Researcher: The target is a bacterial DUF3859 domain-containing protein: MAKKKPDVSMHSHGLYDGWDRESKDLPNLVKITTEIETALDVEFGYILRIRNARNSKITFRIEHPPFKGPGGGIAPPFVGELYVKTNDFRFFLGDTIWAPVEDKRGEWRLITWLDGEKVADKTLTMV

The starting design is a 76-residue minibinder: MKYKYEYERRNPFYASDEDGEPSYYPYPALIKIYEINEEGEEILIRNYLIFFDYDLSEEEVEETVKEKAESIIKSQ

In silico complex, binder last:
């Protein structure tokens, strides 16, 4: 069988159900949207389906509204990395709104790279 | 320039296979890197998430976090 090339698609994006500490499952999509009401514990983001890319490296970045971090400056973006574990892999990137709620309003830009190639770049607006 | 790190276990990021089975333990560690200025103020400069294959002991998490944090600090 010929080796298949990697394929990345956005499975879903928008509003997801709330986080359950006892669950290891992907969050369930509630609504496809790029505008989500800002409230405590609202979970938003996207799910990527990544095929034929086992052992490839995911890197990601979440750029957020300019809320302050400890020490008073603007909090840095969230970044990270992980490896694709299977040839039909699903990855949720997002966040859950925490207190204070009002400074989380605005644009959240969620960027994912696969082996250095940008494969997702989605902006969700917390309204 | 002086640096400090700490970490917390964060709300889950999720990754799964085609059957919906988790591929990572759903509680990544958020590594926070602070730069300490001449006045002793701790300014958060990096928020870095790391994932674990399974639920590690507290000691193993601390060791893994230390190694990654020191690597990030060296690259500053």
């Amino acid at each position: 069988m010929a080796k298949k090339k990697p394929d990345v698609s956005m499975h879903s994006h928008g509003l997801y159900d709330g986080w359950d500490r006892e669950s290891k499952d992907l969050p369930n999509l509630v609504k496809i949207t790029t505008e989500i009401e800002t409230a405590l514990d609202v979970e938003f983001g996207y799910i990527l389906r990544i095929r034929n890319a086992r052992n490839s490296k995911i890197t990601f970045r979440i750029e957020h509204p300019p809320f302050k971090g400890p020490g008073g400056g603007i909090a840095p973006p969230f970044v990270g990395e992980l490896y694709v574990k299977t040839n039909d892999f699903r990855f949720f990137l997002g966040d859950t709104i925490w207190a204070p709620v009002e400074d989380k309003r605005g644009e959240w830009r969620l960027i994912t790279w696969l082996d250095g190639e940008k494969v997702a770049d989605k902006t969700l607006t917390m309204v | 320039m002086k640096y400090k790190y700490e970490y917390e276990r964060r709300n889950p990021f999720y990754a799964s296979d085609e059957d919906g089975e988790p591929s990572y333990y759903p509680y990544p560690a958020l590594i926070k890197i602070y730069e300490i200025n001449e006045e002793g103020e701790e300014i958060l400069i990096r928020n870095y998430l790391i994932f674990f294959d399974y639920d590690l002991s507290e000691e193993e998490v601390e060791e893994t976090v230390k190694e990654k944090a020191e690597s990030i600090i060296k690259s500053q």

How does it sit?

Modeller: Every structure and binding outcome here is a computer prediction, not a measurement. Binder Tyr14 and Ser16 make backbone hydrogen bonds with target Phe92 and Arg90, while binder Asn47 and Leu49 pair with target Val79. Binder Phe13, Leu49 and Phe51 cover target Phe60. Salt bridges link binder Arg10, Asp53 and Lys68 to target Asp95, Lys85 and Glu81, respectively.

Researcher: What's the predicted effect of the binder replacements Phe13Tyr + Glu21Asp + Ile43Lys?

Modeller: Negative. Tyr13 leaves target Phe60 for Ile62 and a hydrogen bond to the Gly94 backbone. Positions 21 and 43 contribute little contact either way. Binder Tyr24 loses its hold on target Leu82 and Tyr83, which may outweigh the new bond.

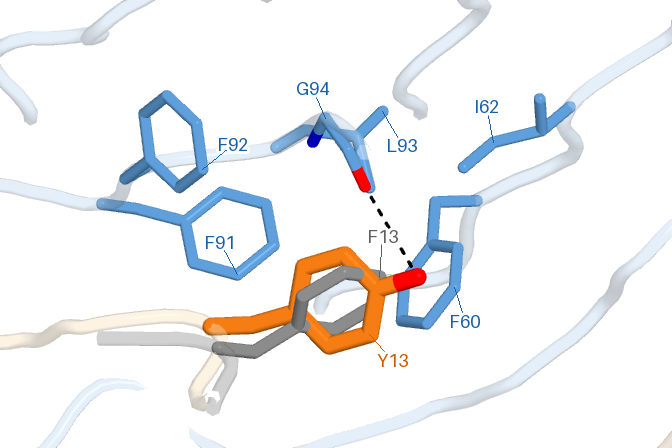
Phe13Tyr near target Phe60, Ile62 and Gly94, with the old side chain gray, the new one orange and target residues blue. Here and below, any dashes link polar atoms that lie close in one sampled model; the text counts only contacts that most of the models share.

Researcher: Briefly, how is Glu18Leu + Tyr27Met + Ile43Ala expected to change binding?

Modeller: It erodes binding, so the start remains the current lead. Leu18 loses a backbone bond to target Asp88. Met27 gives up tyrosine's contact with target Trp19 and its hydrogen bond to Arg21. Either loss could matter, whereas position 43 has little to lose.

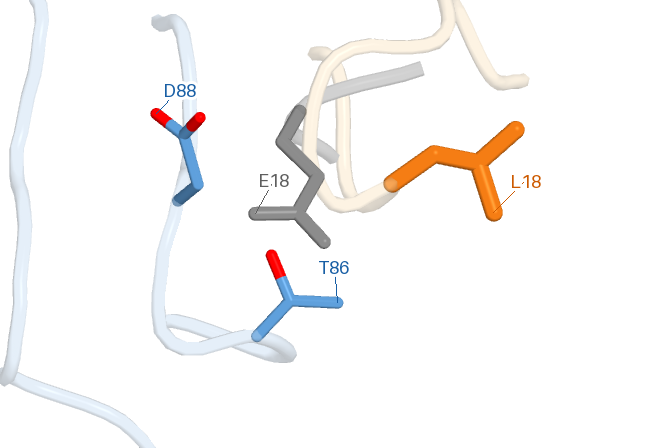
Glu18Leu near target Thr86 and Asp88, with the old binder overlaid on the new pose.

Researcher: Does Phe13Tyr + Tyr34Phe + Ile43Lys make the modelled binder less effective?

Modeller: No, more effective, and it becomes the current lead. Tyr13 again bonds to target Gly94, Phe34 stays against target Pro70, and Lys43 only grazes it. Binder Tyr24 keeps its contacts this time. Carrying Tyr34Phe instead of Glu21Asp is all that separates this from the first design.

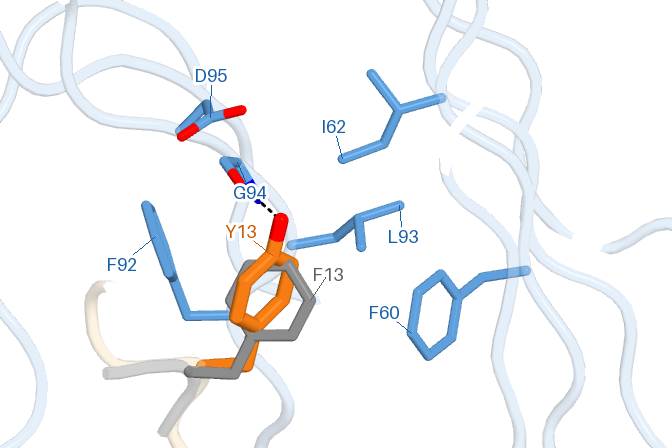
Phe13Tyr beside target Ile62, Leu93 and Gly94.

Researcher: Is Leu44Tyr + Asn47Tyr + Tyr48Phe + Phe51Tyr predicted to retain less affinity than the current lead?

Modeller: Yes, far less. The original residues line target Pro70, Pro76 to Leu82, and Phe60. Extra bulk may crowd that surface, but the variant cannot be placed reliably, so this is a guess.

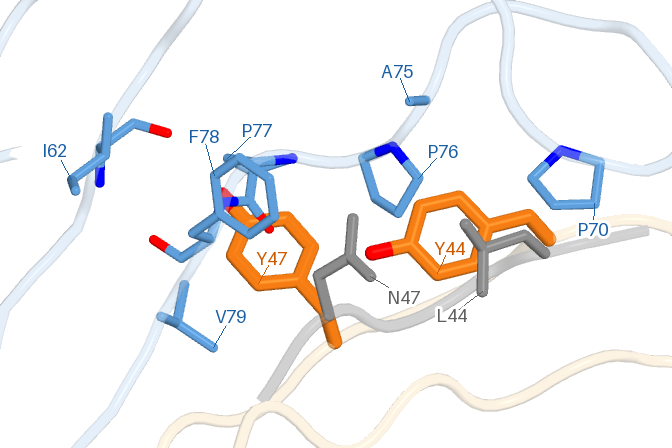
Asn47Tyr and Leu44Tyr near target Pro70, Pro76 and Phe78, with the variant overlaid on the earlier pose.

Researcher: What's the computed effect of Phe34Leu + Asn47Phe + Asp53Ser + Tyr54Phe?

Modeller: Negative. Phe47 spreads along target Ala75 to Phe78 but cannot supply asparagine's hydrogen bond to Pro76. Ser53 drops the salt bridge to target Lys85, Leu34 recedes from target Pro70, and Phe54 leaves target Lys24. The added hydrophobic contact apparently cannot compensate.

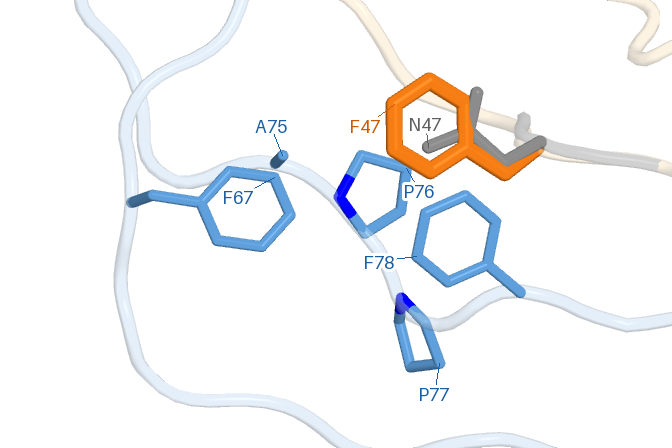
Asn47Phe alongside target Ala75, Pro76, Pro77 and Phe78.

Researcher: How does Ala15Ser + Leu30Ile + Phe34Tyr + Lys43Ile change predicted binding?

Modeller: It erodes it sharply. Positions 15, 30 and 34 still meet target Phe89, Phe78 and Pro70, and 43 stays marginal, so the contacts don't explain the drop. Polar serine may be a poor match for the aromatic ring.

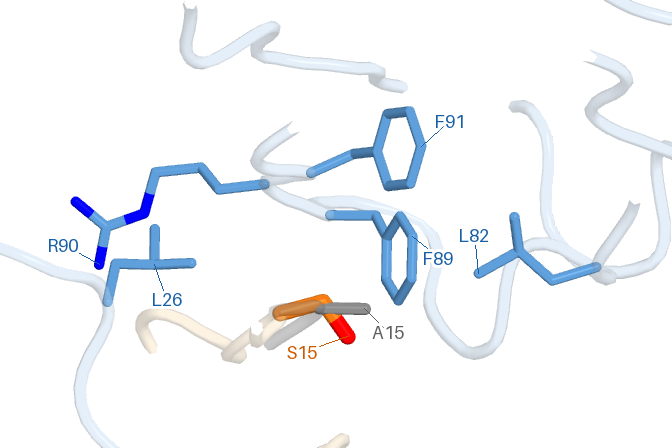
Ala15Ser near target Leu82, Phe89 and Phe91.

Researcher: Should Tyr14Leu + Tyr24Ala + Tyr27Gln render the binder less effective?

Modeller: Yes, much less, by prediction. Leu14 loses tyrosine's broad contact with target Trp19 and Lys24 to Pro27, plus the Phe92 pairing. Ala24 lets go of target Leu82 to Lys85, and Gln27 of target Trp19 and Arg21. The smaller side chains probably cannot span these surfaces.

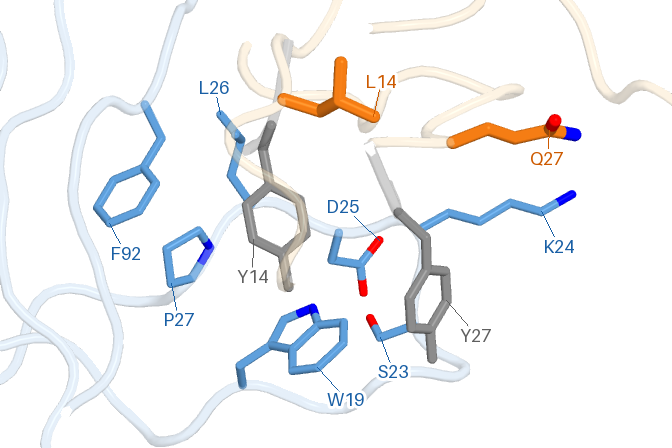
Tyr14Leu and Tyr27Gln near target Trp19, Lys24, Leu26 and Phe92.

Researcher: Does Tyr14Leu + Ala15Lys + Leu30Asn retain less computed affinity than the current lead?

Modeller: Yes, far less. The binder shifts: Leu14 moves to target Leu82, Phe89 and Phe91, and Lys15 leaves Phe89 for target Asp25. Asn30 stays by target Phe78, but binder Ser16 unpairs from target Arg90. A long, charged residue may not fit where alanine sits.

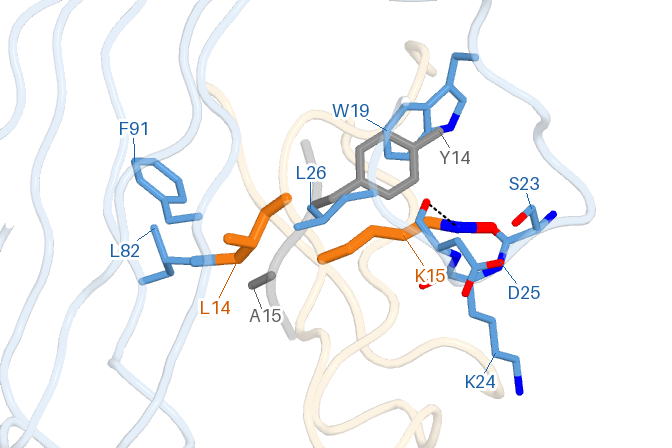
Tyr14Leu and Ala15Lys near target Asp25, Leu82 and Phe91.

Researcher: What's the predicted effect of Tyr13Gln + Glu39Lys + Arg46Val + Thr64Lys?

Modeller: Positive, and this becomes the current lead. Gln13 keeps the bond to target Gly94 while shedding the ring's packing. Val46, like arginine, only brushes target Pro76, and neither lysine holds the target. The contacts don't account for the gain, though valine generally suits a strand.

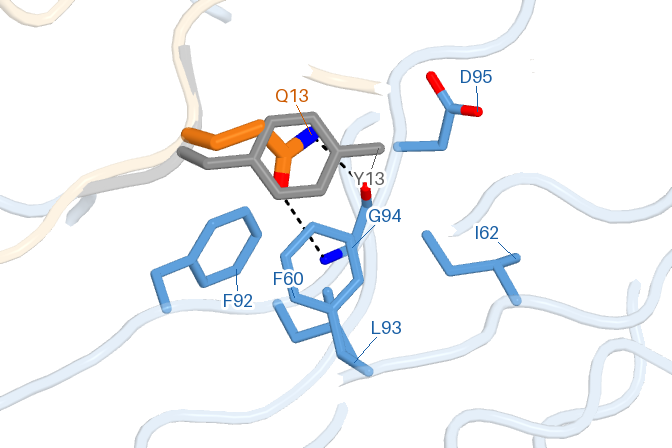
Tyr13Gln beside target Ile62, Leu93 and Gly94.

Researcher: How is Glu18Asn + Asn47Thr + Lys68Tyr expected to change binding?

Modeller: It erodes binding. Asn18 removes a like-charge pairing with target Asp88, and Tyr68 bonds to target Glu81. However, the pose shifts, Asn18 loses its backbone bond to Asp88, and Thr47 loses its bonds to target Pro76 and Val79. Binder Arg10 also parts from target Asp95. These losses likely dominate.

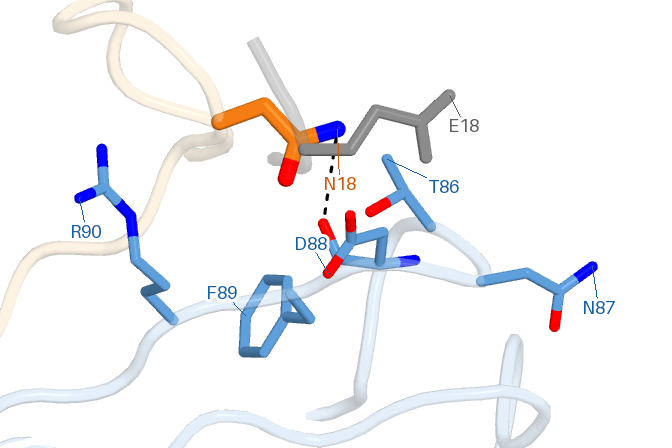
Glu18Asn near target Asp88 and Arg90.

Researcher: Does Glu18Phe + Phe34Arg + Val46Ile make the modelled binder less effective?

Modeller: Yes, much less. Phe18 lies against target Arg49 and Asp88 without glutamate's backbone bonds. Arg34 hardly reaches target Pro70, whose ring plausibly prefers an aromatic partner. Ile46 remains peripheral.

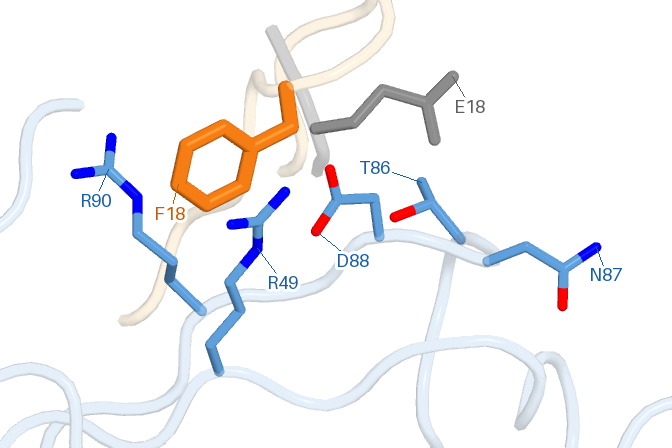
Glu18Phe near target Arg49 and Asp88.

Researcher: Is Glu18Gln + Tyr27Asn + Phe34Glu predicted to retain less affinity than the current lead?

Modeller: Yes, it retains less. Gln18 trades its backbone bonds for contact with target Thr86, and Asn27 loses target Trp19 and Arg21. Glu34 still meets target Pro70. Again, removing the charge at 18 comes with losses that may mask any benefit.

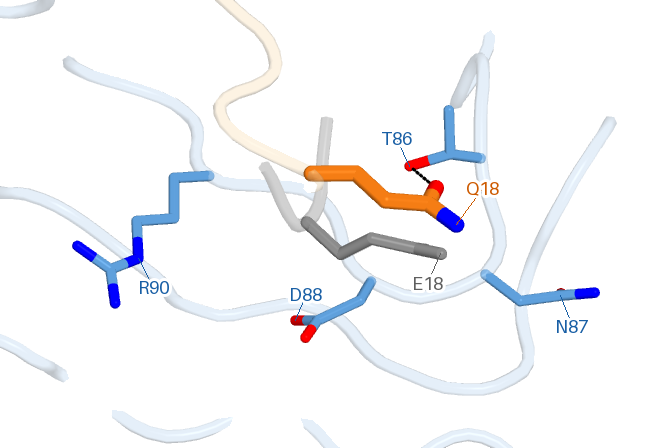
Glu18Gln near target Thr86 and Asp88.

Researcher: What's the computed effect of Glu18Arg + Tyr27Trp + Val46Ile?

Modeller: Roughly neutral, so the current lead stays. Arg18 forms a salt bridge with target Asp88, but loses the backbone bonds and approaches positive target Arg49, perhaps cancelling the benefit. Trp27 preserves aromatic contact with target Trp19 and Arg21, and Ile46 changes little.

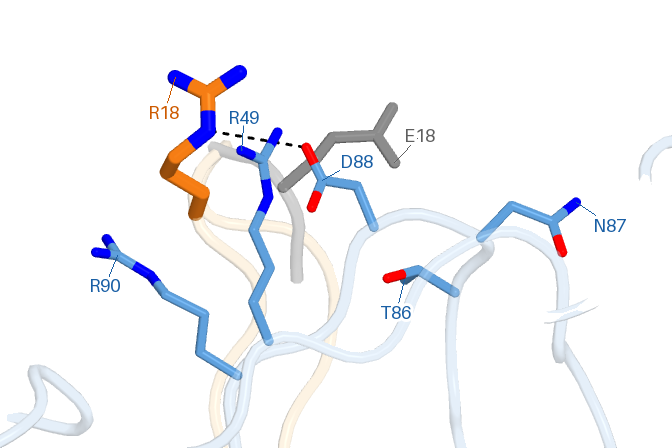
Glu18Arg near target Arg49 and Asp88.

Researcher: How does Arg10Tyr + Ala15Gln + Ile45Phe change predicted binding?

Modeller: It erodes it severely. Tyr10 forfeits the salt bridge to target Asp95, Gln15 leaves target Phe89, and Phe45 stays marginal. The backbone pairing with target Arg90 and Phe92 also breaks, again suggesting limited room at 15.

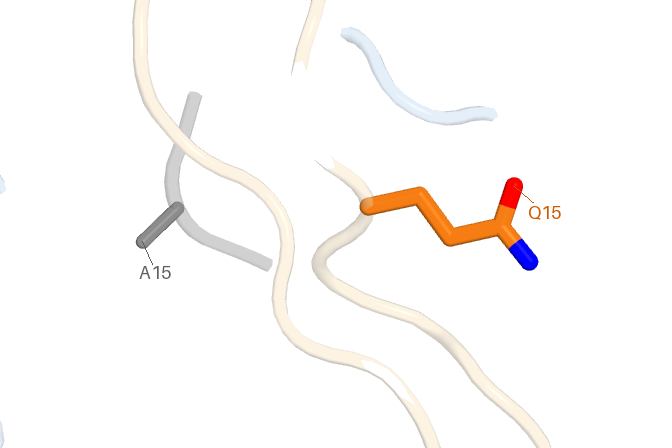
Ala15Gln, with the old binder overlaid on the new pose and no target residue near enough to draw.

Researcher: Is Gly20Ser + Leu44Thr + Asn47Gln + Phe51Met expected to render the binder less effective?

Modeller: Yes, far less. Gln47 and Met51 keep their predecessors' partners, while shorter Thr44 loses target Pro70 and Ser20 loses a faint contact with target Asp25. Binder residues 13, 14 and 24 also loosen, but these changes only partly explain so large a drop.

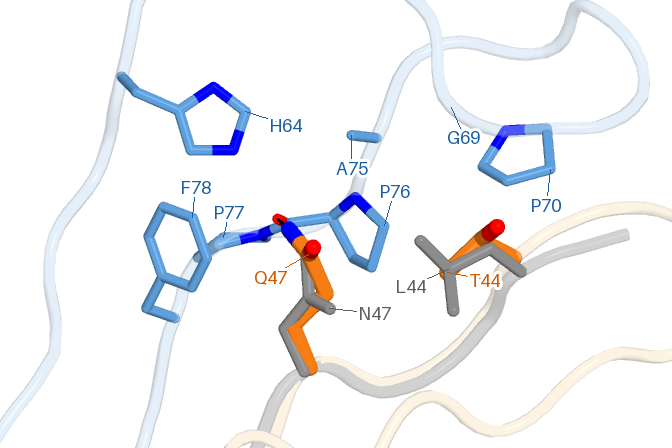
Asn47Gln and Leu44Thr near target Pro70, Pro76 and Phe78.

Researcher: Does Gln13Tyr + Pro26Leu + Leu49Ile retain less predicted affinity than the current lead?

Modeller: No, it holds more and becomes the current lead. The pose shifts. Tyr13 leaves target Gly94 for Trp19, Leu26 and Phe92, largely the site binder Tyr14 held. Binder Leu26 reaches target Leu82 and Phe89, whereas proline met target Lys24. Ile49 keeps target Phe60 and Val79. Better hydrophobic coverage may explain the gain, though no replacement is isolated.

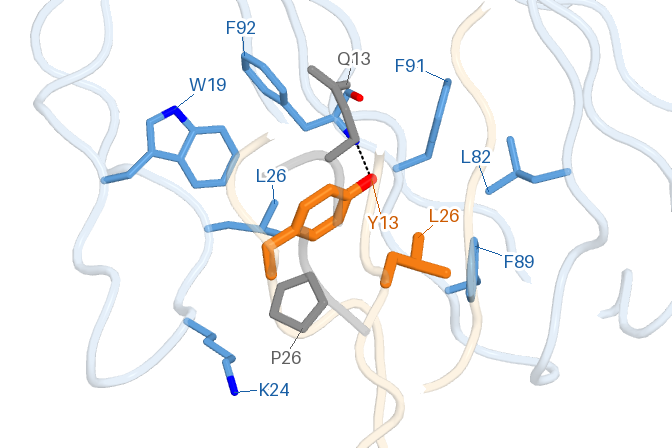
Gln13Tyr and Pro26Leu near target Trp19, Leu82, Phe89 and Phe92, with the old binder overlaid on the new pose.

Researcher: What's the predicted effect of Ala15Val + Tyr27Gln + Glu42Arg + Lys43Tyr?

Modeller: Negative. Val15 still meets target Phe89 but loses the backbone bond to Arg90. Gln27 leaves target Lys24, and binder Tyr13 loses target Trp19. Arg42 stays marginal, and Tyr43's contact with target Gly71 seems insufficient to compensate.

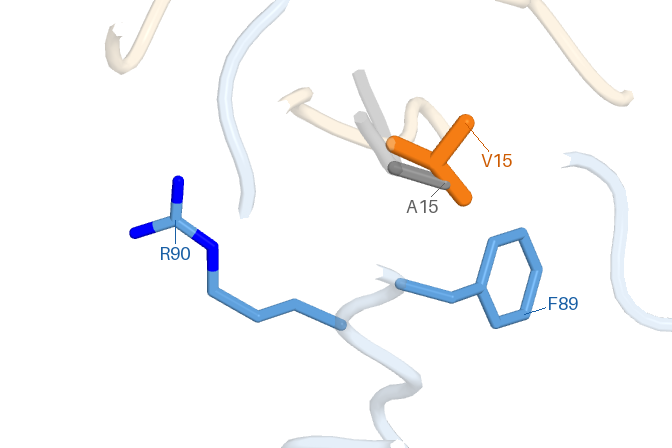
Ala15Val beside target Phe89 and Arg90.

Researcher: Which design comes out best overall?

Modeller: The current lead, with a confidently modelled interface and far better predicted binding than the start. It carries Phe13Tyr + Pro26Leu + Tyr34Phe + Glu39Lys + Ile43Lys + Arg46Val + Leu49Ile + Thr64Lys.

Its sequence is: MKYKYEYERRNPYYASDEDGEPSYYLYPALIKIFEINEKGEEKLIVNYIIFFDYDLSEEEVEEKVKEKAESIIKSQ

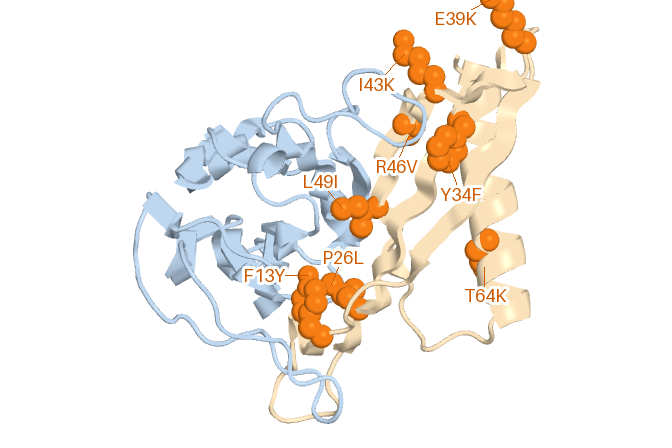
The final complex, with the target pale blue, the binder pale orange and side chains differing from the start as orange spheres.

Researcher: What does this target want from a binder?

Modeller: The predictions favor backbone pairing at target Val79 and Arg90, surrounded by hydrophobic contact. On the binder, that means tyrosine at 13 against target Trp19 and Phe92, small alanine at 15 and leucine at 26 against target Phe89, and aromatics at 14, 24 and 27. Hydrophobic residues at 30, 34, 44, 49 and 51 cover target Phe78, Pro70, Pro76 and Phe60. Binder Asn47 bonds to the target backbone, and binder Arg10 and Asp53 supply flanking salt bridges.

The predictions disfavor enlarging position 15, stripping those aromatics, or crowding the strand from 44 to 51. Since replacements come in groups, these preferences remain inferences.